# A nanobody against acylphosphatase-1

The target was acylphosphatase-1: MSMAEGDTLISVDYEIFGKVQGVFFRKYTQAEGKKLGLVGWVQNTDQGTVQGQLQGPASKVRHMQEWLETKGSPKSHIDRASFHNEKVIVKLDYTDFQIVK

The starting nanobody, numbered sequentially like the target, was: QVQLVESGGGLVQAGGSLRLSCVVSGSISSIDIVGWYRQAPGKQRELVAAILSDGRTQYVDSVKGRFTISKDNAKKTVYLQMNSLKPEDTADYFCNLISTSGSFLEVWGQGTQVTVSS

In silico complex, binder last:
Amino acid sequence: MSMAEGDTLISVDYEIFGKVQGVFFRKYTQAEGKKLGLVGWVQNTDQGTVQGQLQGPASKVRHMQEWLETKGSPKSHIDRASFHNEKVIVKLDYTDFQIVK
Amino acid sequence: QVQLVESGGGLVQAGGSLRLSCVVSGSISSIDIVGWYRQAPGKQRELVAAILSDGRTQYVDSVKGRFTISKDNAKKTVYLQMNSLKPEDTADYFCNLISTSGSFLEVWGQGTQVTVSS
Repeated sequence: MSMAEGDTLISVDYEIFGKVQGVFFRKYTQAEGKKLGLVGWVQNTDQGTVQGQLQGPASKVRHMQEWLETKGSPKSHIDRASFHNEKVIVKLDYTDFQIVK
Repeated sequence: QVQLVESGGGLVQAGGSLRLSCVVSGSISSIDIVGWYRQAPGKQRELVAAILSDGRTQYVDSVKGRFTISKDNAKKTVYLQMNSLKPEDTADYFCNLISTSGSFLEVWGQGTQVTVSS
């Protein structure tokens, strides 16, 4: 229930490679992020990938990274996930989890 | 069961140095993030320094150039070398680790008090 579990907050950037556009990947990413209580954003790139940023309790961010690496949306095929710019943060930079065009 | 025990705190004059130690005991397969936090009376706990999963170190601006985080994997110990101490550094100091090599685990130590007199 509370954010006290895994109360270290982290921020991580991501890029997901594979069949990840045209398969509702951003919608499912937003839904999963919100379910986990994370904030951030998700966006299609011109290179056919999906990129974004996750922020929240470390336990929930790690869960989301696993979801992005192994599950994604029902019609997607994830070849690999890349994570970068990991930081410990003291406050969240966003209030929600947005799809960015 | 994983436990963290801090030591090395105490009373020191401004300009002095202390080295904090955090000993990790118990079975743990990997450490993703390890760090030091501090909490002054009436304030929220704040990050001081961390060693991140990719090996980078992170420091809050108020301690850059004065504090150094390091670890000794053989001794399962994390250190915080604190130089040029200021009264503003007075706080309880806590070490913390995160491991995700199986189930997620985040562990906090009980803390060690640092008091810097002017």

Every structure and outcome here is a computed prediction, with no measurement of affinity behind it.

## CDR3 at the target's N-terminal strand and helix

The first design changed E to K at position 106 in CDR3 and was predicted to bind far more weakly than the starting nanobody. E106 had hydrogen-bonded to the target's T8 and its backbone, despite lying near the like-charged D7. Lysine removed that charge conflict but cannot accept hydrogen bonds, and no reliable pose emerged.

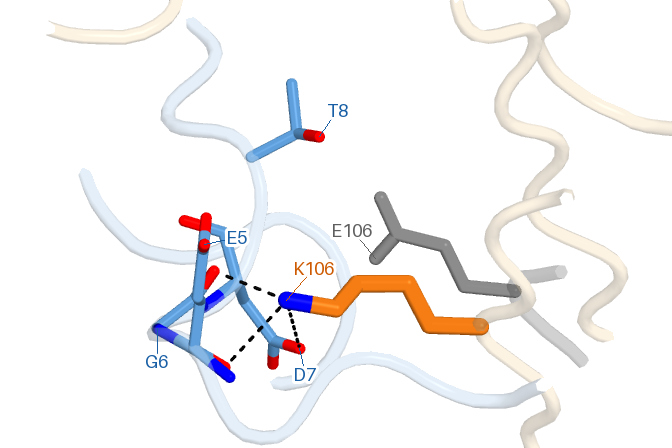
E to K at position 106 near target D7 and T8, with the old side chain gray, the new one orange and target residues blue. Dashes in these pictures mark polar contacts in a single prediction; the text counts only contacts that most of the models share.

Changing F to W at position 104, also in CDR3, was expected to reduce affinity. Both rings packed against A58, S59 and R62 on a target helix. The larger indole may have fitted less comfortably, although the contacts did not show why.

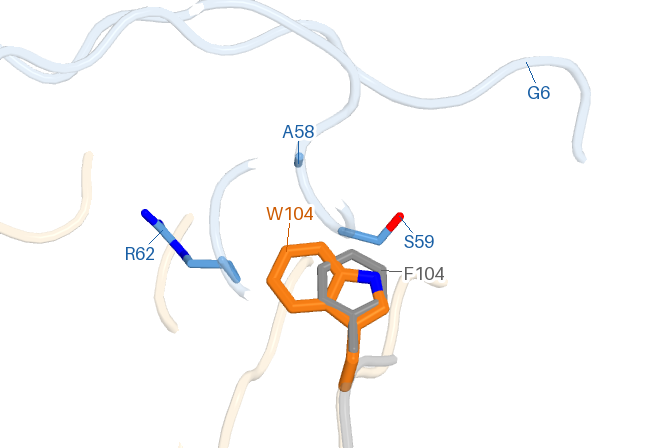
F to W at position 104, beside target A58, S59 and R62.

## CDR2 and CDR3 around V88, T8 and E86

Q to M at position 58 in CDR2 brought a large predicted loss. Glutamine had packed on the target's V88 and hydrogen-bonded to its backbone. Methionine has similar reach but no amide, and the complex could not be modelled with confidence, suggesting that greasy contact alone was insufficient.

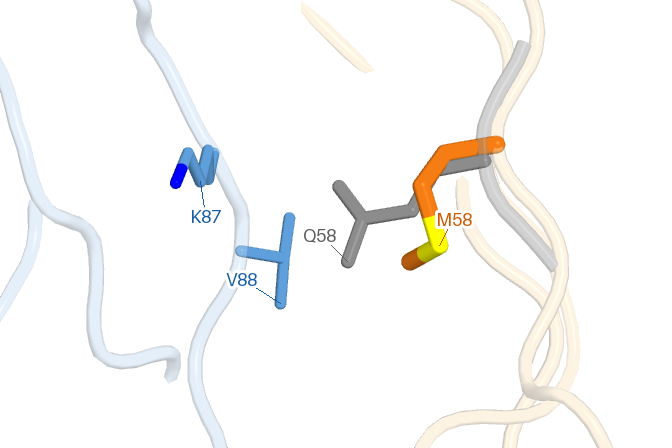
Q to M at position 58, laid onto the earlier pose near target K87 and V88.

With E to S at position 106, the design ranked far worse and had no dependable pose. Serine can form hydrogen bonds, but it was probably too short to reproduce those that glutamate made with the target's T8.

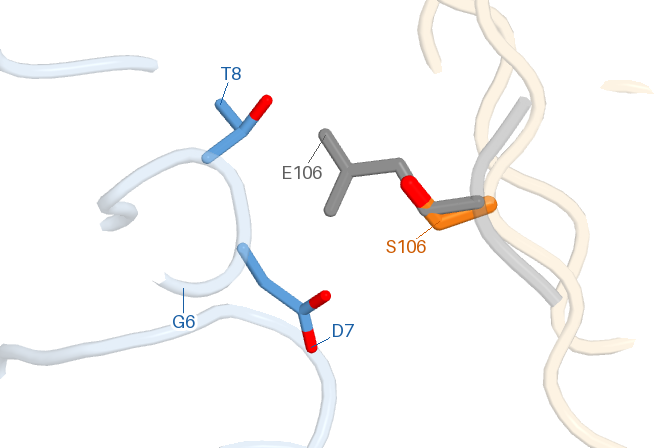
E to S at position 106, near target D7 and T8.

The mutation S to T at position 53 in CDR2 was predicted to destabilize the complex. Serine had only grazed the target's E86, whereas threonine hydrogen-bonded to E86 and R62. Meanwhile, the binder's F104 lost its packing on R62. The new bonds may have come at the price of a less favorable arrangement around that arginine.

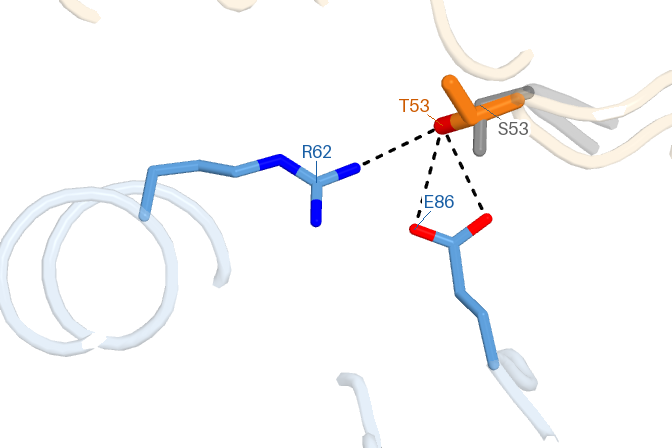
S to T at position 53, with target R62 and E86.

## Position 58 and the V88 backbone

Replacing Q with E at position 58 was expected to reduce affinity sharply, and left the binding mode unresolved. Glutamate keeps glutamine's shape but adds a negative charge and cannot donate a hydrogen bond. If the amide had been donating to the target's V88 backbone, this would explain the loss.

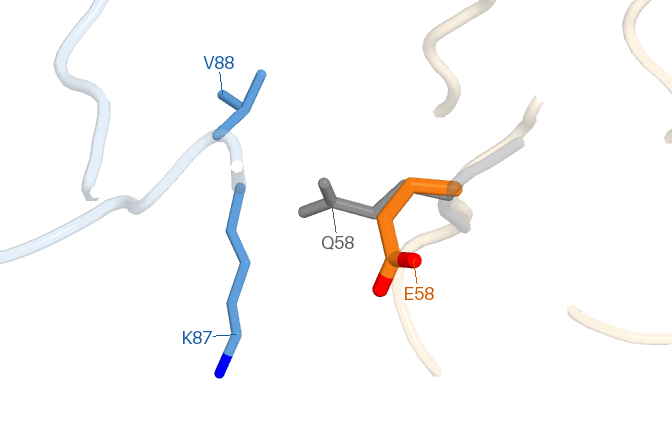
Q to E at position 58, overlaid on the earlier pose beside target K87 and V88.

A design with Q to V at position 58 also ranked far worse. Short, branched and nonpolar, valine offered no side-chain partner for the target's V88 backbone, and no convincing pose was found.

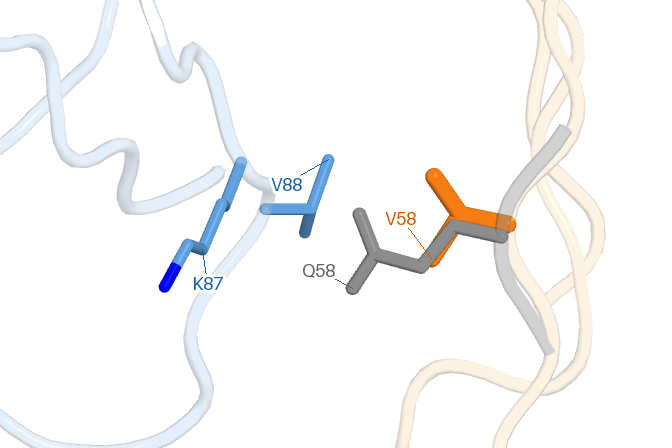
Q to V at position 58, placed on the earlier pose next to target K87 and V88.

Q to G at position 58 gave another large predicted loss, again without a trustworthy pose. Removing the side chain took away the atoms that had packed and hydrogen-bonded at the target's V88, and may also have loosened the binder's backbone.

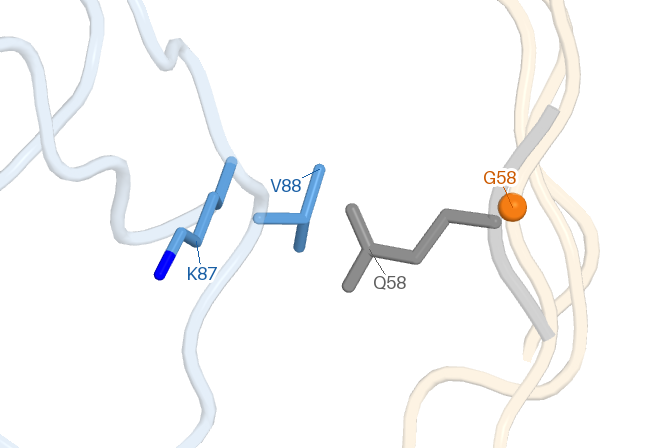
Q to G at position 58, superimposed on the earlier pose near target K87 and V88.

## Contacts from CDR1, CDR2 and CDR3

For F to N at position 104, predicted affinity was essentially unchanged, and the starting nanobody remained the current lead. Asparagine made no lasting target contact, and the binder's T100 no longer packed on R62. However, the binder's S53 gained a hydrogen bond from its backbone to E86, and its I98 packed on A58. These contacts may have compensated for the missing ring.

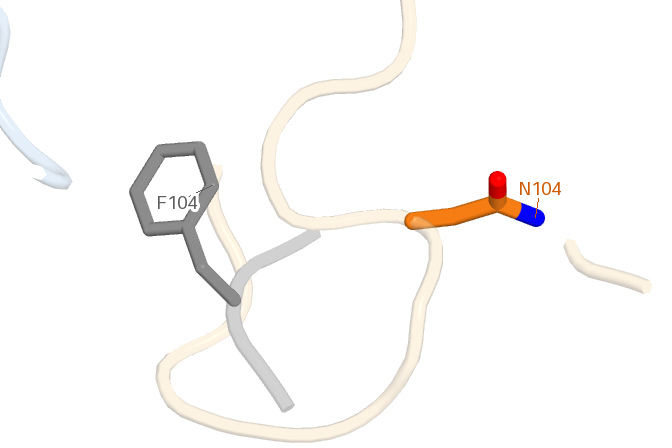
F to N at position 104, with the old binder laid onto the new pose and no target residue close enough to draw.

The mutation I to D at position 33 in CDR1 was predicted to destabilize the complex severely, leaving no credible pose. Isoleucine had only brushed the target's I10, R62, E86 and V88. Aspartate would bring a charge close to E86 and to nonpolar side chains, a plausibly costly setting.

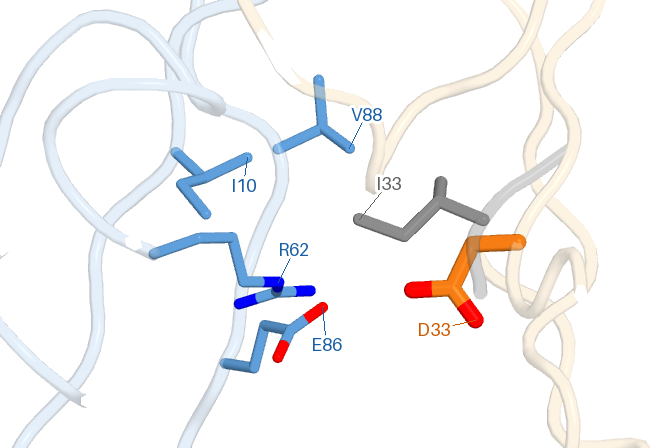
I to D at position 33, laid onto the earlier pose among target I10, R62, E86 and V88.

Shortening Q to N at position 58 made the design rank far worse, with its placement uncertain. Asparagine kept the amide but probably could not extend it to the target's V88 backbone. Taken together, the mutations here suggested that both glutamine's length and its chemistry mattered.

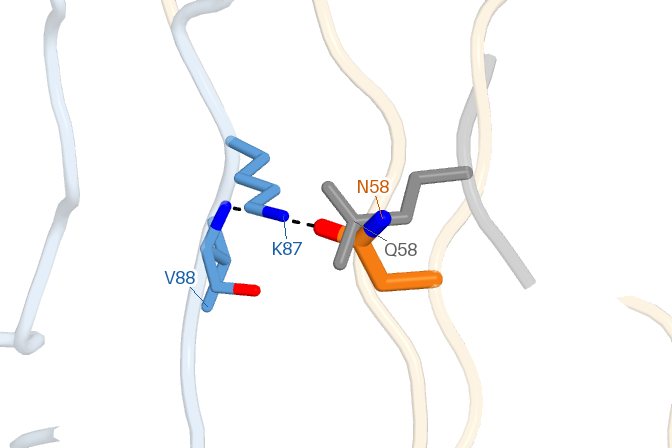
Q to N at position 58, near target K87 and V88.

With I changed to N at position 33, the nanobody was predicted to bind far more weakly and again lacked a reliable pose. Asparagine is neutral, so charge alone could not account for the losses at this position. Isoleucine may have supplied a nonpolar surface near the target's I10 and V88, or supported the binder's own loops.

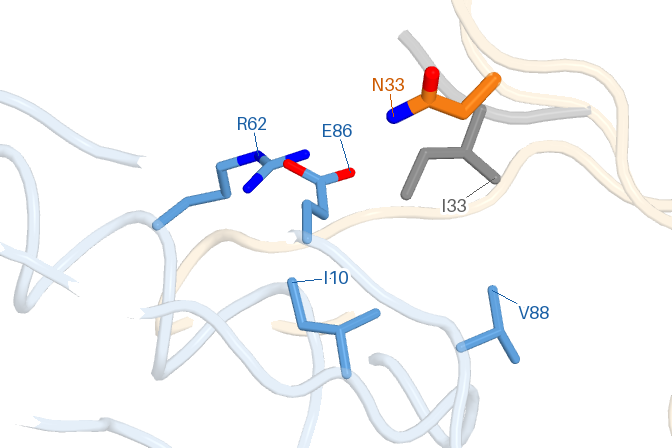
I to N at position 33, overlaid on the earlier pose with target I10, R62, E86 and V88.

E to R at position 106 was expected to reduce affinity greatly, and no pose could be assigned confidently. Arginine might in principle pair with the target's D7. Like lysine, however, it donates hydrogen bonds rather than accepting them, and probably could not take over glutamate's role at T8.

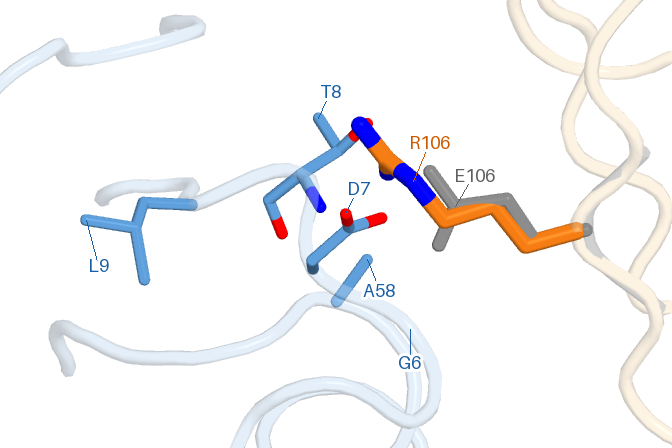
E to R at position 106, placed on the earlier pose near target D7, T8, L9 and A58.

## CDR2 beside E86, and CDR3 beside R62 and T8

Changing L to F at position 52 in CDR2 was expected to enhance affinity, and this design became the current lead. Leucine had made only glancing contact with the target's E86 and V88, whereas phenylalanine packed on E86 and K87. Charged residues have nonpolar stretches too, and the broad ring probably covered these more fully.

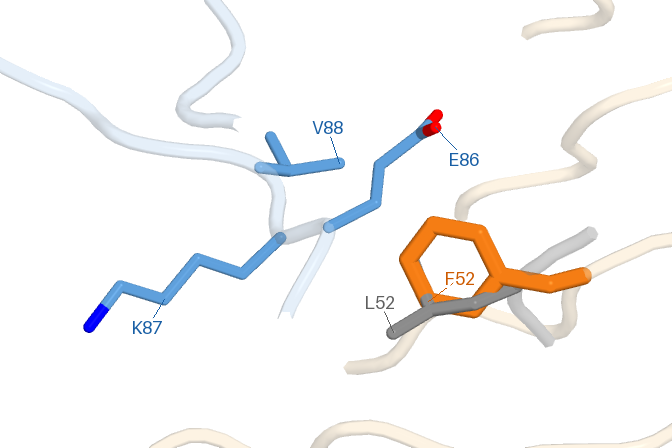
L to F at position 52, beside target E86, K87 and V88.

Adding T to S at position 100 in CDR3 produced a further predicted gain, making the design with F52 and S100 the current lead. Threonine had packed on the target's R62, and serine kept that packing while adding a hydrogen bond to it. Dropping the methyl group may have freed the hydroxyl to turn toward the arginine.

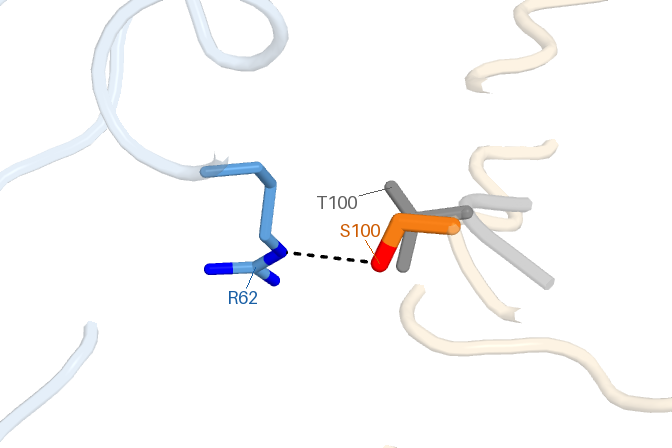
T to S at position 100, with target R62.

On that background, E to H at position 106 ranked far worse and was not kept. Histidine packed on and hydrogen-bonded to the target's D7 and T8, and the binder's N96 gained a hydrogen bond to T8. Yet glutamate's bond to the T8 backbone was gone. That bond may have outweighed the new contacts, a reading consistent with the other mutations at this position.

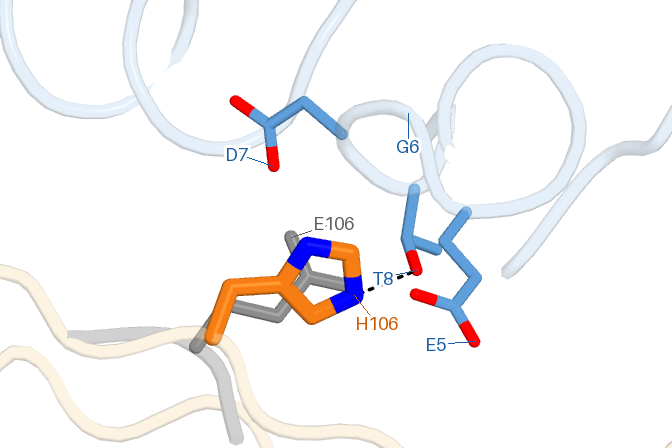
E to H at position 106, near target D7 and T8.

## The interface as a whole

The best design carried L to F at position 52 and T to S at position 100. It ranked far better than the start, although its predicted interface was only moderately confident.

Its sequence was: QVQLVESGGGLVQAGGSLRLSCVVSGSISSIDIVGWYRQAPGKQRELVAAIFSDGRTQYVDSVKGRFTISKDNAKKTVYLQMNSLKPEDTADYFCNLISSSGSFLEVWGQGTQVTVSS

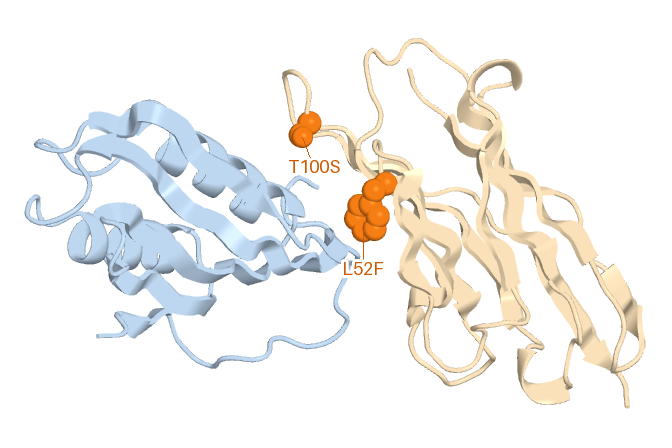
The final complex, with the target pale blue, the binder pale orange and the side chains that differ from the start as orange spheres.

The predictions favored a binder that hydrogen-bonded to the target's backbone, using glutamate at position 106 for T8 and glutamine at position 58 for V88. They also favored phenylalanine at position 52 against E86 and K87, a small hydroxyl-bearing serine at position 100 against R62, and nonpolar isoleucine at position 33. Position 104 accepted phenylalanine or asparagine.

Several binder residues that were never mutated completed the modelled interface. D32 formed a salt bridge with R62, L47 packed on V88, R56 hydrogen-bonded to the E86 backbone, and I98 packed on T8.

The predictions argued against replacing E106 or Q58, even to relieve the like-charge pairing of E106 with the target's D7. They likewise disfavored aspartate or asparagine at position 33, and extra bulk in the form of threonine at position 53 or tryptophan at position 104.